The starting design is a 78-residue helical minibinder that lays its second and third helices against the RGS domain of human Regulator of G-protein signaling 16.

Target: SFDLLLSSKNGVAAFHAFLKTEFSEENLEFWLACEEFKKIRSATKLASRAHQIFEEFICSEAPKEVNIDHETHELTRMNLQTATATCFDAAQGKTRTLMEKDSYPRFLKSPAYRDLA

Starting design: SDEEKEAAIERIREILRAKGLGFAFYVLLKMLSYLEENPGADIDEQLEKVRRYLRHFYSDEQVEEVMSLIEGFARRFQ

Binder Lys30, Met31, Tyr34, Lys49, Val50 and Tyr53 surround Phe23 on a target loop. The binder's own Phe23, with Tyr26, His56 and Phe57, lines a second target loop from Pro63 to Asn67. All structures and binding outcomes here are computed predictions, and none has been measured. Each round is compared with the parent sequence, the best design up to that point.

## Round 1

What happens when binder Gly20 changes to Arg and Arg52 to Gln?

Result: The variant ranks far lower. Gly20, in a loop, only grazes target Glu61, while Arg52 forms a salt bridge with target Glu22 that neutral Gln cannot keep. No reliable bound arrangement emerges, and either substitution could be responsible.

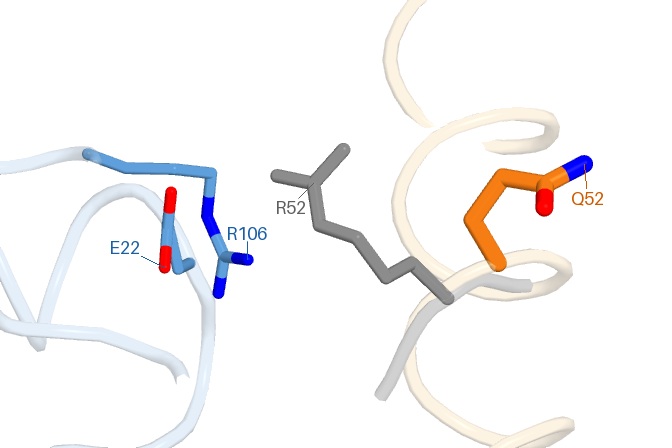
Arg52 to Gln with target Glu22 and Arg106, showing the old side chain in gray, the new in orange and target residues in blue. In every panel, a dashed line is a polar contact in that particular model; some don't hold up in repeat predictions, and the text doesn't count them.

## Round 2

How does the binder fare with Gln46 to Trp and Lys49 to Asn, both on helix 3?

Result: By the model, it is far less likely to bind, and its placement is uncertain. Lys49 hydrogen-bonds to the backbone of target Thr21 and rests against target Phe23. Asn may be too short for that, and Trp may crowd a spot where Gln46 only brushes those residues.

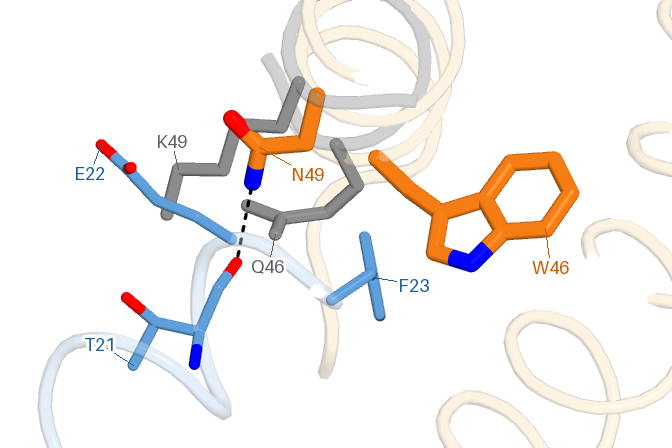
Lys49 to Asn and Gln46 to Trp, with target Thr21, Glu22 and Phe23.

## Round 3

What follows from Arg52 to Asp, Tyr53 to Thr and His56 to Asn in the binder?

Result: This combination ranks far lower and cannot be placed with confidence. Asp reverses the charge facing target Glu22, and Thr removes a ring lying against target Phe23, Ser24 and Glu26. Their effects cannot be separated from that of replacing His56, which hydrogen-bonds to target Asp102.

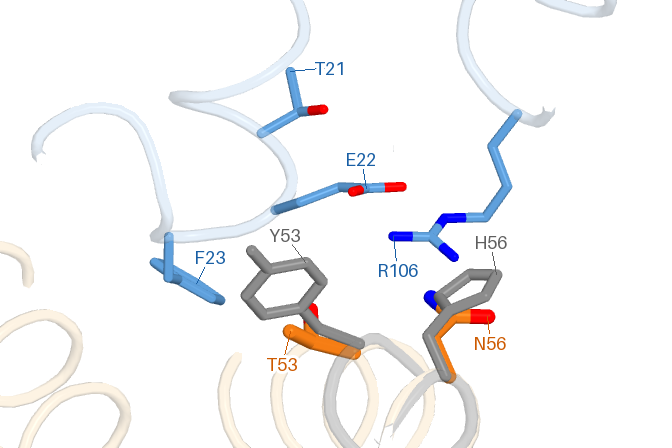
Tyr53 to Thr and His56 to Asn, with the old binder overlaid on the new pose, near target Thr21, Glu22, Phe23 and Arg106.

## Round 4

What if binder Tyr53 goes to Leu, His56 to Ser and Phe57 to Lys?

Result: Predicted binding becomes far less likely. Leu53 still touches target Phe23 but loses Ser24 and Glu26, and Ser56 holds target Asn67 but loses Leu98 and Asp102. Lys57 gains a salt bridge with target Glu65, and binder Tyr26 a hydrogen bond to the target's Glu61 backbone. These polar gains apparently cannot replace what the rings provide.

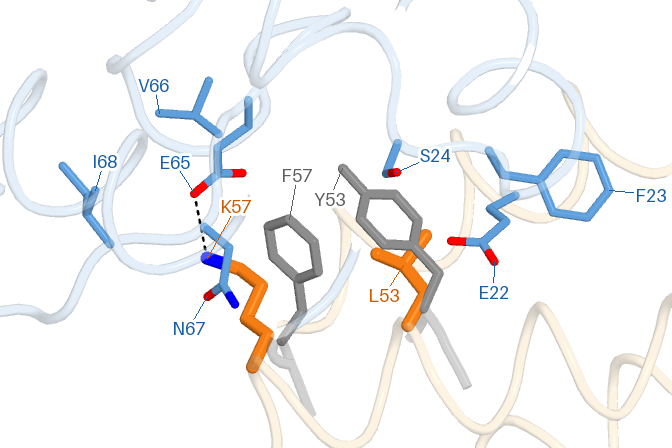
Tyr53 to Leu and Phe57 to Lys, with target Phe23, Ser24, Glu65 and Asn67.

## Round 5

Where do Phe23 to Tyr, Lys30 to Phe and Tyr53 to Asn leave the binder?

Result: It ranks far lower, with no dependable pose. Phe cannot reproduce Lys30's salt bridges to target Glu25 and Glu26, and Asn lacks Tyr53's broad packing surface. Both losses may matter, as may the hydroxyl added to the ring facing target Glu65.

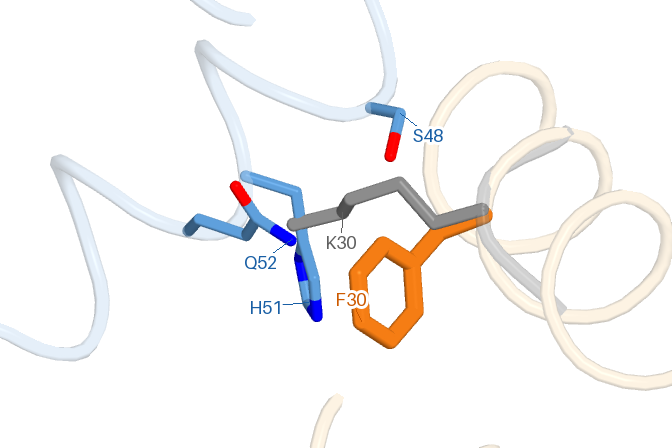
Lys30 to Phe, with the old binder overlaid on the new pose, near target Ser48, His51 and Gln52.

## Round 6

What comes of changing binder Phe23 to Asn, Tyr26 to Leu and Phe57 to Tyr?

Result: The model finds binding far less likely. In the parent sequence, these rings cover target Pro63 and Glu65 through Asn67. Altering them together may loosen the fit along that loop, though the new structure is too uncertain to tell.

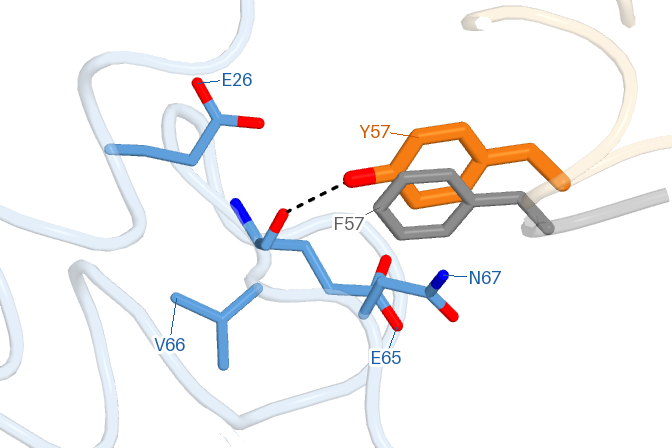
Phe57 to Tyr, with target Glu26, Glu65, Val66 and Asn67.

## Round 7

How do the binder substitutions Lys30 to Arg and His56 to Lys compare?

Result: Together they rank far lower and yield no trustworthy pose. Arg preserves the charge near target Glu25 and Glu26, whereas Lys replaces a compact ring beside target Leu98 and Asp102 with a long, charged chain. That makes position 56 the likelier cause, without isolating it.

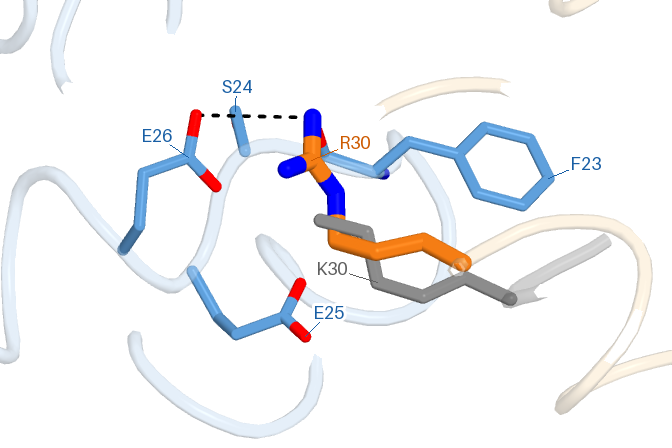
Lys30 to Arg, with target Phe23 through Glu26.

## Round 8

What about binder Gly22 to Asn, Lys30 to Asp and Gln46 to Asn?

Result: The design ranks far lower, and its position is unresolved. Gly22 and Gln46 make only glancing contact in the parent sequence. Asp30 would face acidic target Glu25 and Glu26, so repulsion is a plausible contributor.

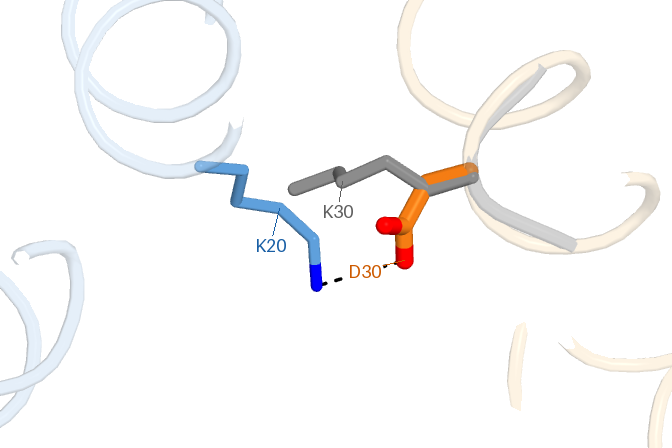
Lys30 to Asp, with the old binder overlaid on the new pose, near target Lys20.

## Round 9

What happens when binder Phe23, Tyr26 and His56 all change to Arg?

Result: Binding is far less likely by the model, which settles on no clear arrangement. The original rings lie against target Glu65, Pro63 and Leu98, respectively. Despite the acidic surroundings, added positive charge seems a poor replacement for that fit.

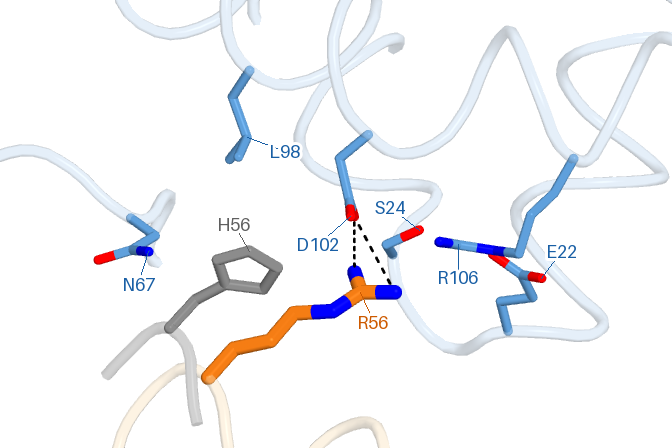
His56 to Arg, with target Asn67, Leu98, Asp102 and Arg106.

## Round 10

How does the binder fare with Arg17 to Lys, Gln46 to Ser and His56 to Asn?

Result: It ranks far higher and becomes the parent sequence. On helix 1, Lys17 forms a salt bridge with target Glu61, where Arg had no lasting contact. Small Ser46 settles against target Phe23, and Asn56 keeps target Leu98 and the Asp102 hydrogen bond while releasing Asn67.

Elsewhere, binder Tyr53 gains a hydrogen bond to target Asn27, while binder Lys30 loses target Glu25 and binder Tyr26 leaves target Pro63. The interface seems to resettle, and no single substitution can take the credit.

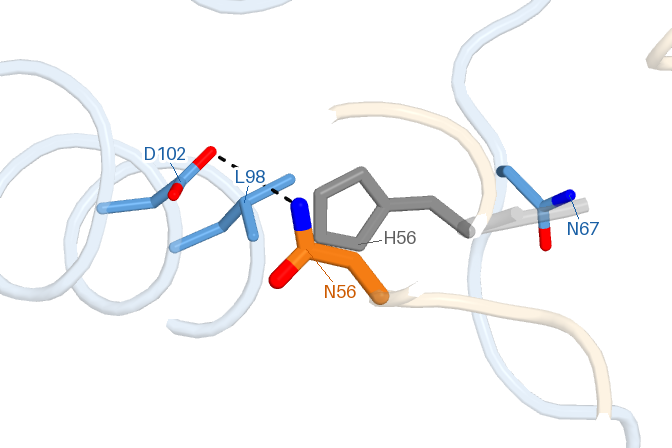
His56 to Asn, with target Asn67, Leu98 and Asp102.

## Round 11

What follows from binder Ser46 to Val, Arg52 to Glu and Tyr58 to Val?

Result: The variant ranks far lower and lacks a reliable pose. Glu52 may repel target Glu22, the arginine's partner. Branched Val46 could also fit poorly against target Phe23, while loop residue Tyr58 has only a slight contact with target Asn67 to lose.

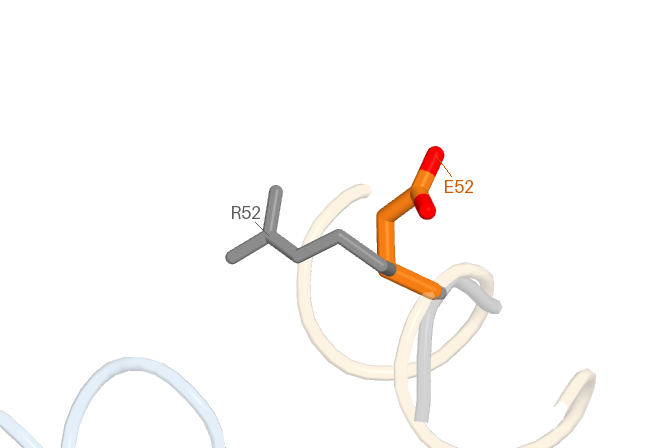
Arg52 to Glu, with the old binder overlaid on the new pose and no target residue near enough to draw.

## Round 12

What if binder Leu21 goes to Met and Tyr26 to Asn?

Result: The pair ranks slightly higher, and both substitutions carry forward. Loop position 21 has no steady target contact either way. Asn26 gives up tyrosine's hydrogen bond to target Glu61 and merely skims Ala62, Pro63 and Glu65. These contacts do not explain the small gain.

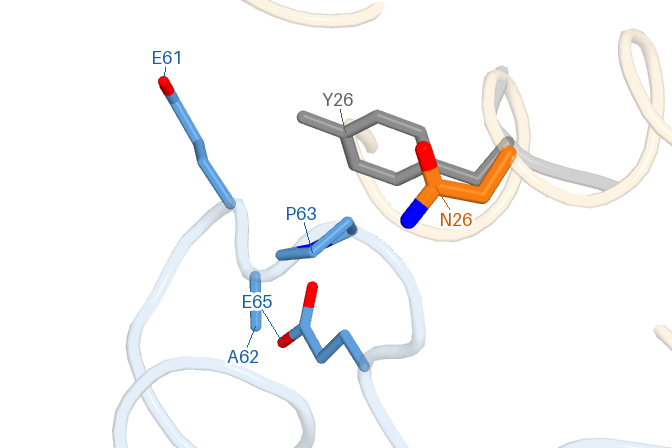
Tyr26 to Asn, with target Glu61, Ala62, Pro63 and Glu65.

## Round 13

Where do Lys30 to Phe and Arg52 to Asn leave the binder?

Result: By the model, it is far less likely to bind and has no well-defined placement. The substitutions remove the positive partners of target Glu26 and Glu22, which probably help hold the binder on either side of target Phe23.

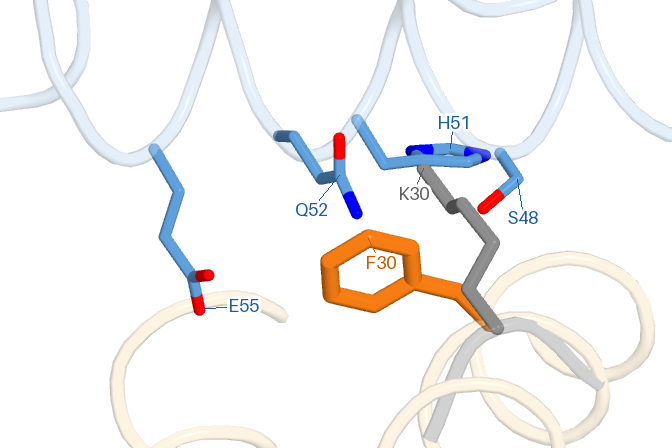
Lys30 to Phe, with the old binder overlaid on the new pose, near target Ser48, His51, Gln52 and Glu55.

## Round 14

What comes of changing binder Asn26 to Met and Asn56 to Tyr?

Result: This design ranks far lower. Met26 reaches target Glu26 and Pro63 through Glu65, and Tyr56 keeps the contacts with target Leu98 and Asp102. However, binder Lys17 loses target Glu61, and binder Tyr34 loses target Thr21. The larger side chains may shift the binder, offsetting the contacts gained.

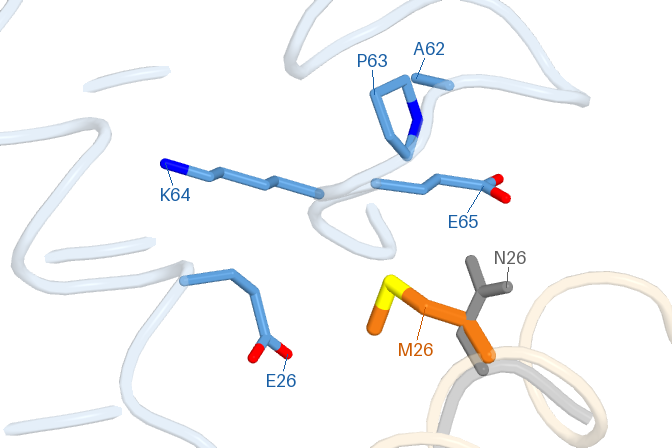
Asn26 to Met, with target Glu26 and Ala62 through Glu65.

## Round 15

How do binder Lys17 to Asn and Val50 to Tyr compare?

Result: The ranking is about level, so the parent sequence stays. Tyr50 touches target Phe23 as Val does. The salt bridge to target Glu61 and binder Lys49's bond to target Thr21 disappear, while binder Asn26 gains a hydrogen bond to target Glu65. The lost links may be dispensable or compensated.

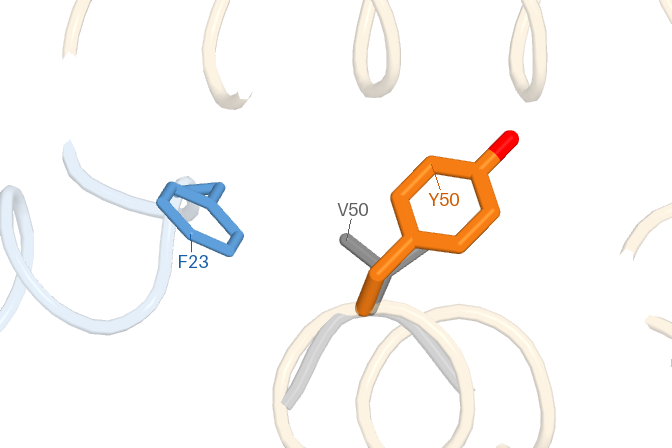
Val50 to Tyr, with target Phe23.

## Round 16

What about binder Ser46 to Leu and Asn56 to Arg?

Result: The variant ranks lower. Leu46 still meets target Phe23, while Arg56 forms a salt bridge with target Asp102 but leaves Leu98. Binder Lys49 also loses its bond to the target's Thr21 backbone, suggesting that added bulk costs more than the charge pair returns.

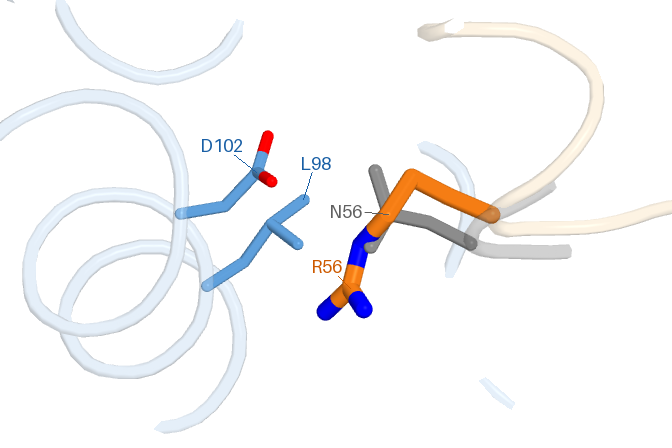
Asn56 to Arg, with target Leu98 and Asp102.

## Round 17

What happens with binder Asp2 to Ser, Glu3 to Pro and Lys30 to Arg?

Result: Predicted binding is slightly more likely, and all three join the parent sequence. Positions 2 and 3 make no steady target contact. Arg30 keeps lysine's links to target Phe23 and Glu26 and adds packing against Glu25 and Glu26. Its broad charged tip may help, though its effect is not isolated.

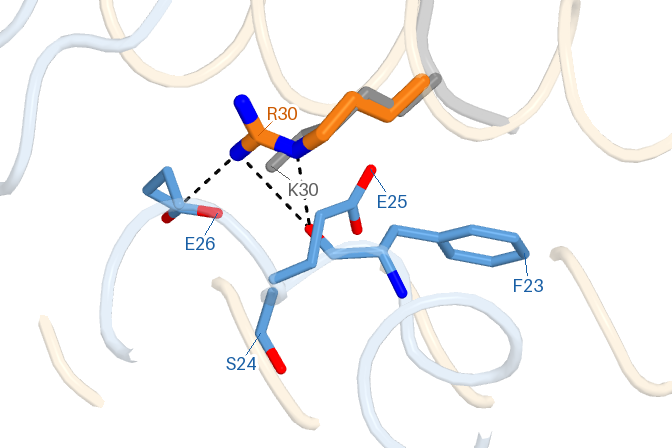
Lys30 to Arg, with target Phe23 through Glu26.

## Round 18

What if binder Ser2 goes to Asp, Glu6 to Gln and Arg75 to Ala?

Result: The ranking is essentially unchanged, and the parent sequence stands. None of these positions steadily touches the target before or after. Binder Phe23 picks up target Val66 without evident benefit.

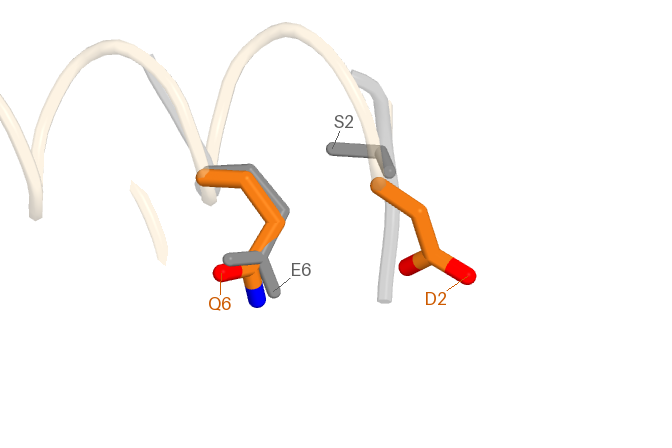
Ser2 to Asp and Glu6 to Gln, with no target residue near enough to draw.

## What the target wants

The best design comes from round 17 and ranks far higher than the start, with a confidently predicted interface. It combines the substitutions of rounds 10, 12 and 17.

Final design: SSPEKEAAIERIREILKAKGMGFAFNVLLRMLSYLEENPGADIDESLEKVRRYLRNFYSDEQVEEVMSLIEGFARRFQ

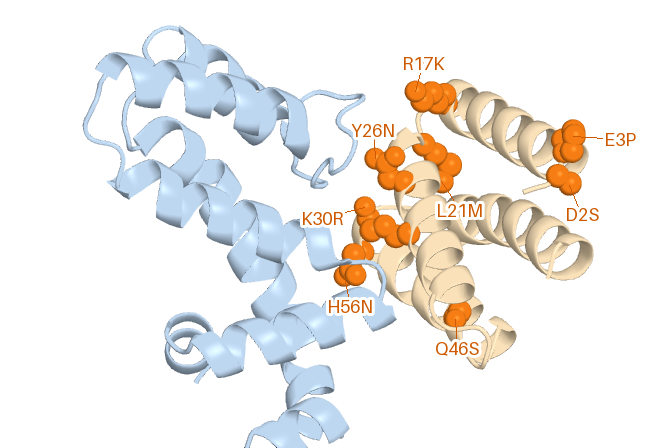
The final complex, with the target pale blue, the binder pale orange and side chains that differ from the start as orange spheres.

The predictions favor enclosing target Phe23 with nonpolar surface from binder Met31, Tyr34 and Val50, alongside a small Ser46 and a long Lys49 that reaches the target's Thr21 backbone. They also favor flanking positive charges: Arg or Lys at binder position 30 for target Glu26, and Arg52 for target Glu22.

Further along helix 3, the preferred pattern has aromatic Tyr53 hydrogen-bonding to target Glu26 and Asn27, compact polar Asn56 meeting target Asp102, and Phe57 covering target Asn67 and Leu98. Binder Phe23 and Asn26 line the second target loop, while Lys17 and Val50 appear open to change.

The model disfavors variants that remove positive charge at binder positions 30 or 52, lose the rings at 23, 53 or 57, or put bulky residues at 46 or 56. Since every round combines substitutions, these preferences remain inferences, but they suggest preserving the overall fit before adding contacts.